# Designing a minibinder against Protein MIZU-KUSSEI 1

The site on Protein MIZU-KUSSEI 1, a plant protein, posed a problem of mixed chemistry. A β-strand offered backbone hydrogen bonds, while the surface around it set aromatic and aliphatic side chains among charges of both signs. A binder had to cover the nonpolar parts without leaving polar groups stranded. All structures and binding effects described here were predicted from modelled interfaces, and none was measured.

Target sequence: MITDHATIITLFGTRRGRITLAIQENPHSIPFFMIELPILSSTFYKEMSCDILRVALESETKTHKKKVMEEFVWAIYCNGRKVGYSIRRTQMSDDEVHVMQMLHGVSMGAGVLPPSPSDHHYHQQSRRDHRNDGGGDEKVEKDDGDQFTYLRARFERVVGSKDSEALYMINPDYSEGPELSIFFVRGSFK

Starting design: DGSTIDIKIDQKYDKDGNVIEIDVDITYIDSNGDVFKFFAKAKDSPEEIKEIIKAIKPPIKKFLEEVGLDDEYEVSVDDDNNLTITKK

In silico complex, binder last:
């Protein structure tokens, strides 16, 4: 078990959806932090073409209590540019459960996952169209994929203060895409 | 001017009329085409949704201020916990 002690970050989403960021203590646990980034998948992939991607989350809520990651409303920055706001998720959707189950025990990787089995679409009338149909009409089945793309990597978690934490990618040279860093900062104003 | 804002607020209710689901999706596109968004989506008990709506109202007002539209839009929550954003 090479990576059982590393923090796991997963970025995932559908082609036309949003990107979800999920943080797990290990590849087998339920995420302890989840947020939908306020950015479309297409825009986010453009940001991922950079050599370095820094995602900063600055809290808009203040509690007196616990770790900075337990705050609720977040301002989101990508490479210093504010892209908007989102909220921390308290429950996983069915799609998110599906992705986490498919990736259970996976410590790093990138790829495509099949759509959630809870999605039933009634276009089954065109059965047997893969080989025996031969041609004629092009089916739009290529576009009915709510396939998930994902990136999962191992991160070192560094506590800067009561009000800040950072996650730095472990072995970024072995990973596809940019060197990713994630920062959590508790808002200090007002 | 060349900027746009799209405000989508969707709420769902239980049989007693309590809000149990909220979906806020605000998109501002400035004159240069730069995009700025506010997302908040939650489904929970009426009590938790009430707290969520309280927590997101000030940041929504801040979002509108940051894009220069706080003089044009009012953010309100009524006694039945309906979140609305209306043009003044």
């Amino acid at each position: 078990m090479i990576t059982d002690h590393a923090t796991i970050i997963t970025l995932f989403g559908t082609r036309r959806g949003r990107i979800t960021l999920a943080i797990q203590e290990n590849p087998h646990s339920i995420p302890f932090f989840m947020i939908e980034l306020p950015i479309l998948s297409s825009t986010f992939y453009k940001e991922m073409s950079c050599d370095i991607l820094r995602v900063a989350l600055e809290s808009e809520t203040k509690t007196h209590k616990k770790k900075v990651m337990e705050e609720f409303v977040w301002a989101i920055y990508c490479n210093g540019r504010k892209v908007g706001y989102s909220i921390r998720r308290t429950q996983m959707s069915d799609d998110e459960v599906h992705v986490m189950q498919m990736l259970h025990g996976v410590s790093m990787g990138a790829g495509v996952l099949p759509p959630s089995p809870s999605d039933h679409h009634y276009h089954q009338q065109s059965r047997r169209d893969h080989r025996n149909d031969g041609g004629g009409d092009e089916k739009v089945e290529k576009d009915d994929g709510d396939q998930f793309t994902y990136l999962r990597a191992r991160f070192e978690r560094v506590v800067g203060s009561k009000d800040s934490e950072a996650l730095y990618m472990i072995n970024p040279d072995y990973s596809e895409g940019p060197e990713l860093s994630i920062f959590f900062v508790r808002g200090s104003f007002k | 001017d060349g900027s746009t804002i799209d405000i989508k607020i969707d709420q769902k209710y239980d049989k007693d009329g309590n809000v149990i689901e909220i979906d806020v999706d605000i998109t501002y596109i400035d004159s240069n085409g730069d995009v700025f968004k506010f997302f908040a989506k939650a489904k929970d008990s009426p009590e938790e949704i009430k707290e969520i709506i309280k927590a997101i109202k000030p940041p929504i007002k801040k979002f509108l201020e940051e894009v220069g539209l706080d003089d044009e839009y009012e953010v309100s929550v009524d006694d039945d916990n309906n979140l609305t954003i209306t043009k003044k």

The 88-residue starting design, the first lead, paired its third strand with the target strand through backbone hydrogen bonds from Lys37 and Phe39 to target Val83 and Tyr85. Its first helix lay across target Phe72, Val73 and Tyr85. Binder Asp25, Lys62 and Glu66 formed salt bridges with target Arg18, Glu60 and Lys82, respectively.

## Phe36→Met/Phe39→Glu/Ile52→Leu/Glu66→Lys

This variant was predicted to be severely damaging, and no reliable pose emerged. Binder Phe36 had covered target Lys82 through Tyr85, Phe39 had rested on target Arg18 and Pro38, and Ile52 had touched target Phe72. Reversing the charge at binder position 66 forfeited the salt bridge to target Lys82, a plausible cost, although the edits could not be judged separately.

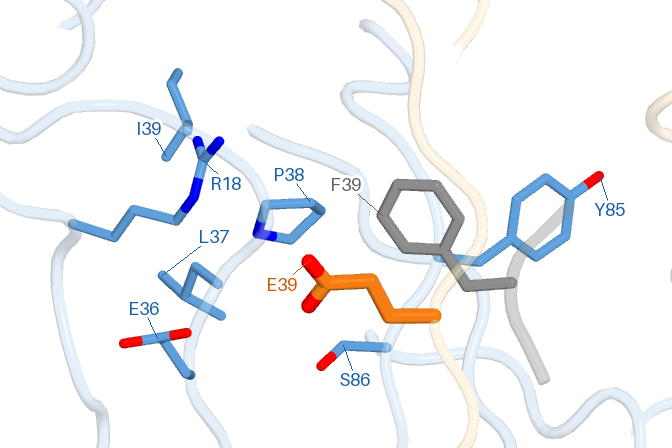
Phe39→Glu near target Arg18, Pro38 and Tyr85, with the old side chain gray, the new one orange and target residues blue. The close-ups each come from a single predicted structure, whose polar contacts are dashed; the discussion ignores those that don't recur across predictions.

## Lys41→Tyr/Lys62→Gln

The modelled interface deteriorated sharply, leaving the binder's placement uncertain. Lys41, on the third strand, had only grazed the target, whereas helical Lys62 had paired with target Glu60. Glutamine cannot form that salt bridge, and its loss may have outweighed any relief of repulsion from nearby target Lys82.

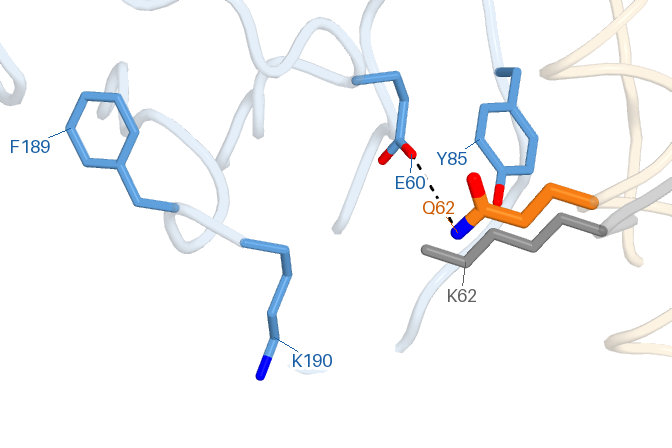
Lys62→Gln with target Glu60 and Tyr85.

## Asp25→Glu/Phe39→Glu/Ile56→Met/Pro59→Trp

A large predicted loss followed, without a dependable pose. On the second strand, glutamate kept the charge with which Asp25 had engaged target Arg18, but Phe39 gave up its ring. In the helix, Ile56 had made little contact, and tryptophan demanded far more room than Pro59 had occupied against target Val73.

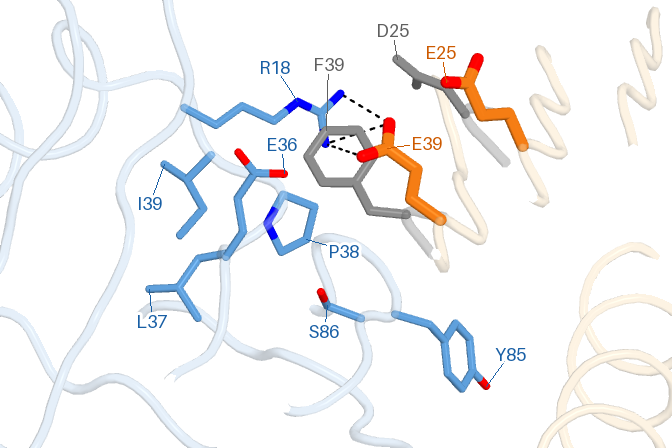
Phe39→Glu and Asp25→Glu with target Arg18, Glu36 and Pro38.

## Phe36→Ile/Phe38→Leu/Lys43→Pro/Ile52→Leu

These edits were predicted to weaken binding greatly, and the complex could not be modelled with confidence. Both binder phenylalanines had lain against target Tyr85, while Lys43 had just reached target Gln91 and Ile52 had met target Phe72. Smaller side chains may have covered the tyrosine poorly, or proline may have distorted the binder's strand.

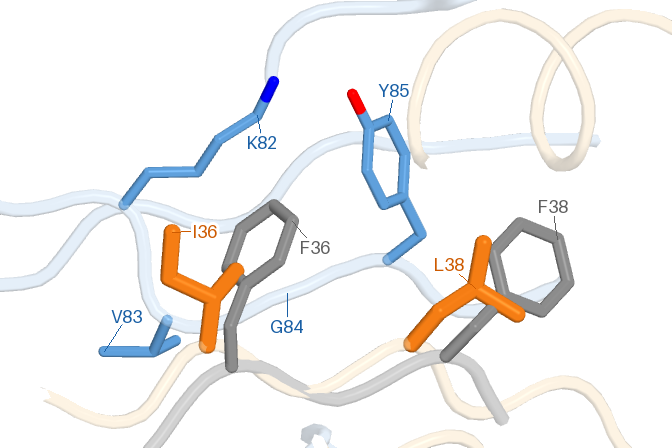
Phe36→Ile and Phe38→Leu beside target Lys82 through Tyr85.

## Phe39→Val/Glu66→Ile

The pair was predicted to be highly damaging and yielded no settled pose. Valine suits a strand but has less surface than phenylalanine to lay on target Arg18 and Pro38. Isoleucine could supply neither Glu66's salt bridge to target Lys82 nor its hydrogen bond to target Tyr85.

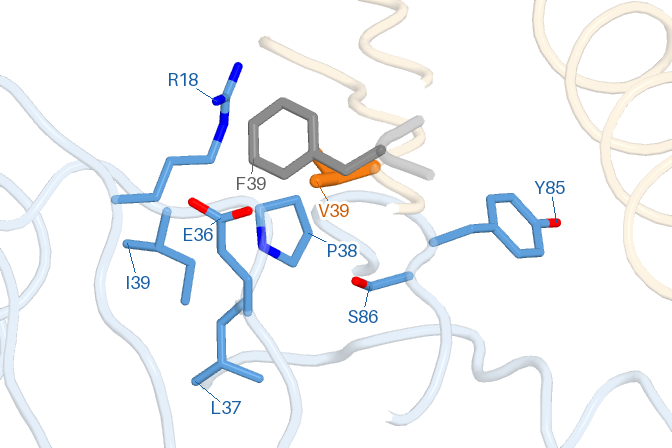
Phe39→Val with target Arg18, Pro38 and Tyr85.

## Ile56→Met

This single edit brought a large predicted loss, with no trustworthy pose. Binder Ile56 had only brushed target Phe72, Val73 and Ile87, so its contacts did not explain the result. Perhaps its branched shape helped seat the helix against the rest of the binder. The same edit could have sufficed to spoil the earlier variant that contained it.

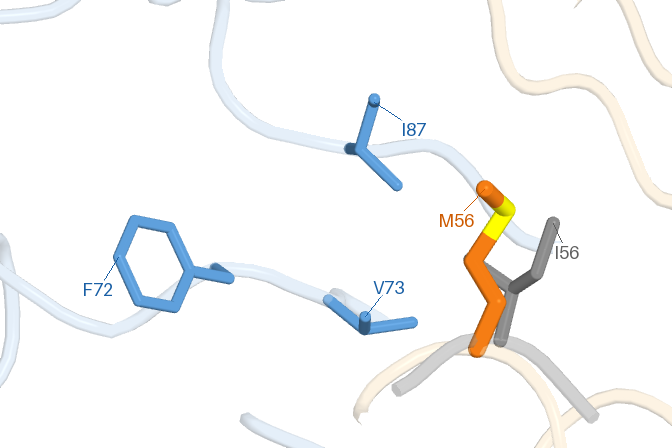
Ile56→Met among target Phe72, Val73 and Ile87.

## Phe39→Gln/Lys41→Trp/Pro59→Val/Phe63→Val

The modelled interface deteriorated severely, and the pose was again unresolved. Binder Phe39 and Phe63 lost the rings that had packed on target Pro38 and Tyr85, respectively, and valine replaced the proline touching target Val73. A large tryptophan at peripheral position 41 evidently did not compensate, and may have added its own difficulty.

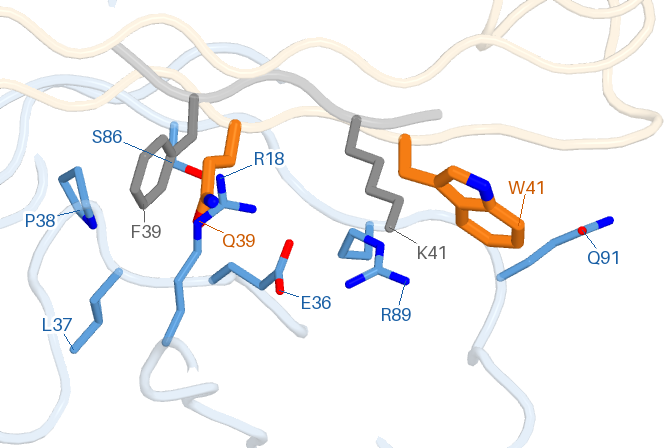
Phe39→Gln and Lys41→Trp, overlaid on the earlier design's pose, with target Arg18, Glu36, Pro38 and Arg89.

## Phe36→Met

On its own, this edit was predicted to strengthen binding, and the variant became the current lead. Binder Phe36 had spanned target Lys82, Val83, Gly84 and Tyr85, whereas methionine packed only on Lys82. Broader contact was therefore no guide to the outcome. A flexible, unbranched chain may have fitted more easily beside the paired strands. The first variant's loss probably came from the edits that had accompanied this one.

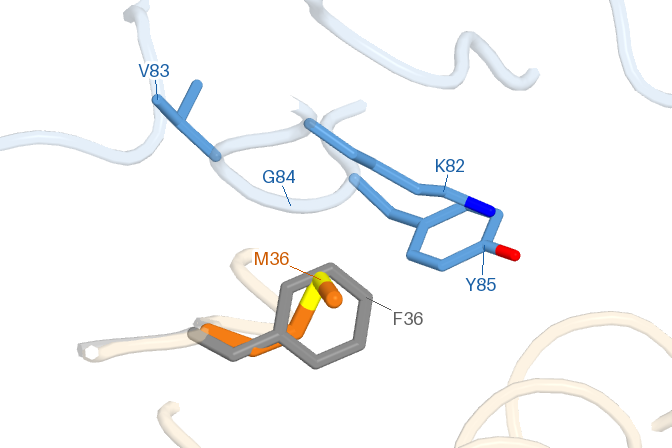
Phe36→Met beside target Lys82, Val83, Gly84 and Tyr85.

## Lys37→Gly/Ile52→Lys

The modelled interface improved, and both edits entered the current lead. Binder Lys37 had packed on target Pro38 but had also brought a positive charge close to target Arg18. Glycine shed both interactions while keeping the backbone hydrogen bonds to target Val83 and Tyr85.

In the helix, Lys52 preserved the packing on target Phe72 and added a hydrogen bond to target Thr90, as a long hydrocarbon chain with a polar tip can. Binder Ile56 also settled onto Phe72. Reduced repulsion, the new hydrogen bond or both could have accounted for the gain.

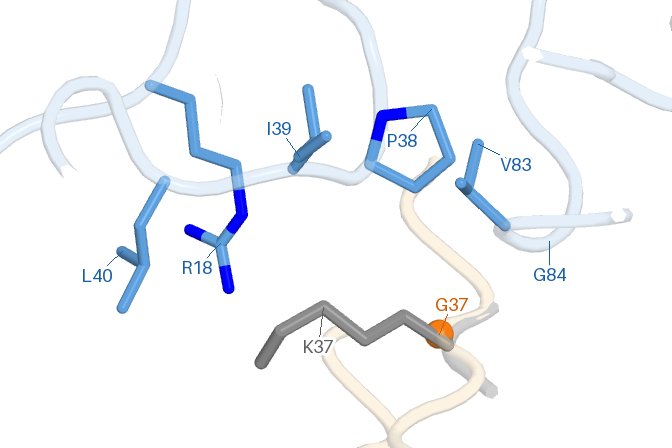
Lys37→Gly with target Arg18, Pro38 and Val83.

## Asp1→Ser/Val35→Glu/Ala55→Met/Glu66→Asp

This combination was predicted to be advantageous and was carried forward whole as the current lead. Binder Val35 had hardly engaged the target, but Glu35 packed on target Ile39 and Thr43 and hydrogen-bonded to Thr43 and the backbone of Leu40. Helical Met55 kept alanine's contact with target Phe72 and extended to target Thr61.

Binder Asp66 retained the interactions with target Lys82 and Tyr85, while position 1 had no steady contact before or after. Elsewhere, binder Met36 gained packing on target Val83, and Lys62 on target Tyr85. The longer reach at positions 35 and 55 seemed the likeliest benefit, though neither was tested alone.

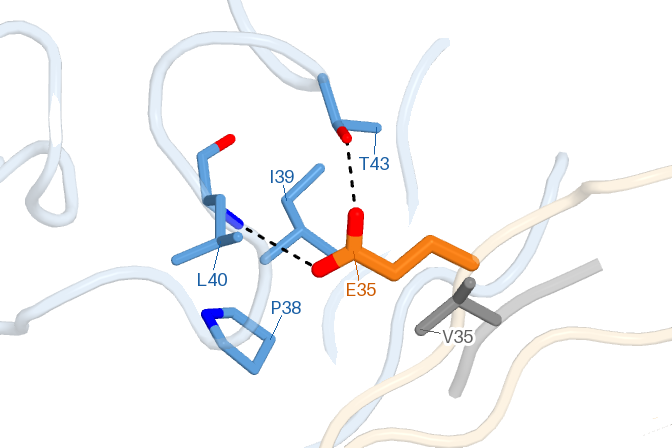
Val35→Glu with target Ile39, Leu40 and Thr43.

## Glu35→Gln/Met36→Lys/Phe38→Ile/Lys62→Asn

Binding was predicted to weaken markedly. Binder Gln35 kept the hydrogen bonds but traded packing on target Ile39 and Thr43 for Leu40, and Ile38 still touched target Tyr85. Binder Lys36 held target Val83 but lost Lys82, possibly through charge repulsion. Asn62 gave up the salt bridge to target Glu60 and scarcely reached Tyr85, on which binder Asp66 also stopped packing. Together, these changes suggested a loosened hold around the tyrosine.

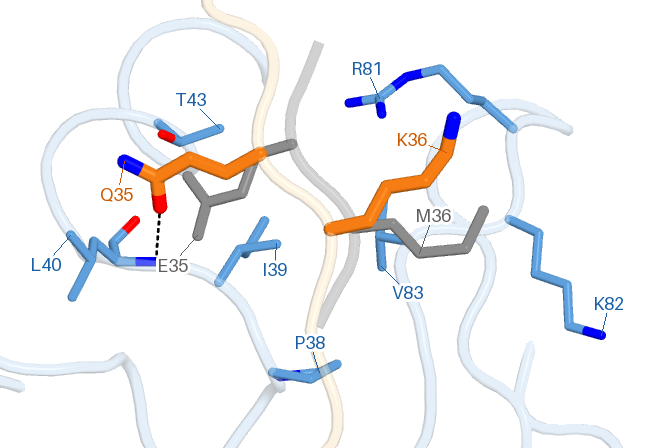
Glu35→Gln and Met36→Lys with target Leu40, Thr43, Lys82 and Val83.

## Phe38→Gln/Ala40→Pro/Lys41→Arg/Lys43→Glu

The predicted loss was large, and no convincing pose remained. Binder Phe38 and Ala40 had packed on target Tyr85 and Ile87, while the two lysines had been marginal. Glutamine made a nonpolar position polar, and proline, which lacks a backbone NH, may have disrupted the strand that paired with the target.

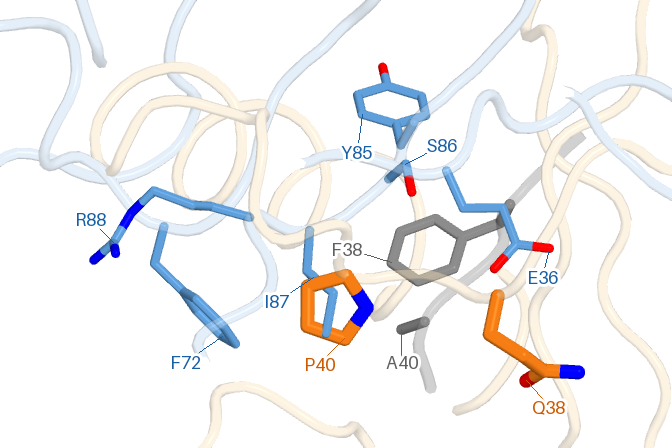
Phe38→Gln and Ala40→Pro, overlaid on the earlier design's pose, with target Phe72, Tyr85 and Ile87.

## Met36→Tyr/Lys41→Arg/Lys62→Pro/Phe63→Met

The modelled interface deteriorated relative to the current lead. Binder Tyr36 added contact with target Gly84, and Arg41 formed a salt bridge with target Glu36, though close to the like charge of target Arg89. Binder Met63 stayed on target Tyr85, and Ile56 and Pro59 gained packing on target Ile87 and Tyr85, respectively.

Against this, Pro62 abandoned the salt bridge to target Glu60, and binder Asp66 lost its hydrogen bond and packing with Tyr85. Proline may have disturbed this stretch of helix.

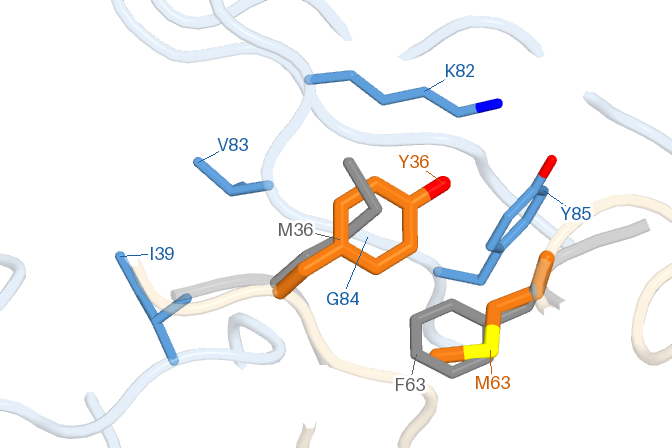
Met36→Tyr and Phe63→Met with target Lys82, Val83, Gly84 and Tyr85.

## Met36→Phe/Ala40→Leu/Lys41→Leu/Lys52→Tyr

This set was predicted to be strongly damaging. Binder Phe36 recovered its broad footprint, reversing an edit that had been favorable alone. Leu40 stayed on target Ile87, now joined by binder Ile56; the backbone of Leu41 hydrogen-bonded to target Arg89; and Tyr52 kept the contacts with target Phe72 and Thr90.

The losses lay elsewhere, as binder Phe39 left target Pro38, Met55 left Thr61 and Asp66 no longer packed on Tyr85. The added bulk may have shifted the whole binder.

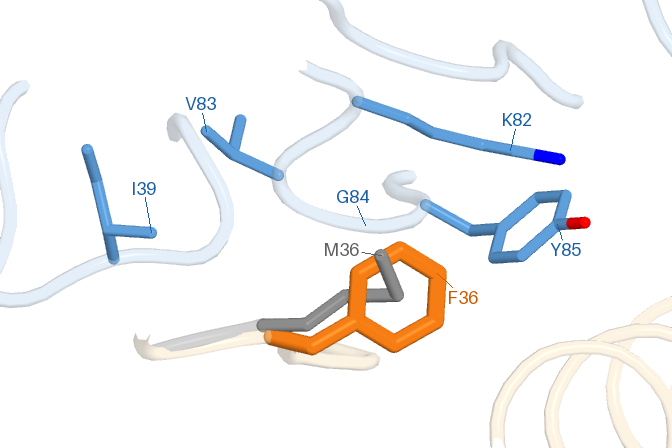
Met36→Phe beside target Lys82 through Tyr85.

## Ala40→Ile/Lys62→Met

The two edits gave a predicted loss. Binder Ile40 touched target Ser86 as well as Ile87, but Met62 made only glancing contact with target Glu60 and Tyr85. Methionine resembles lysine in length and lacks its charge, so the missing salt bridge was a reasonable explanation, though crowding at position 40 could not be excluded.

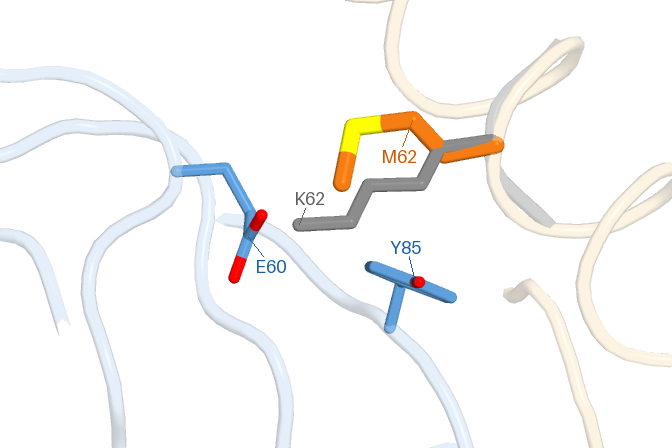
Lys62→Met with target Glu60 and Tyr85.

## The final design

The best design overall carried Asp1→Ser/Val35→Glu/Phe36→Met/Lys37→Gly/Ile52→Lys/Ala55→Met/Glu66→Asp. Its interface was modelled with confidence and represented a large predicted gain over the start.

Final sequence: SGSTIDIKIDQKYDKDGNVIEIDVDITYIDSNGDEMGFFAKAKDSPEEIKEKIKMIKPPIKKFLEDVGLDDEYEVSVDDDNNLTITKK

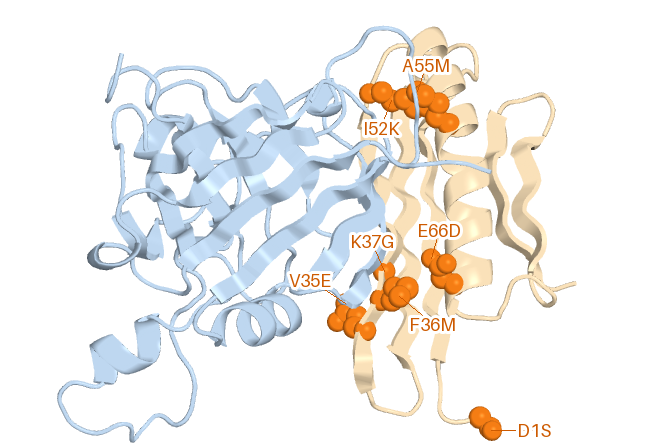
The whole final complex, with the target pale blue, the binder pale orange and side chains that differ from the start as orange spheres.

## What this target wants from a binder

The predictions favored a strand paired with target Val83 and Tyr85 through the backbone of binder positions 37 and 39. Along it, they preferred a hydrogen-bonding glutamate at 35, flexible methionine at 36, glycine at 37, phenylalanines at 38 and 39, and a small alanine at 40 against target Ile87.

In the helix, they favored Lys52, Met55 and Ile56 around target Phe72, Pro59 on target Val73 and Phe63 on target Tyr85. Complementary charges framed this packing: binder Asp25 for target Arg18, Lys62 for target Glu60, and an acid at 66 for target Lys82.

The clearest predicted liabilities were methionine at binder position 56 and phenylalanine in place of methionine at 36. Every variant that replaced Phe38, Phe39, Ala40 or Lys62, removed the acid at 66, or introduced a proline also fared worse, although always alongside other edits. At this site, the predictions favored well-fitting side chains with matched polar partners over added bulk.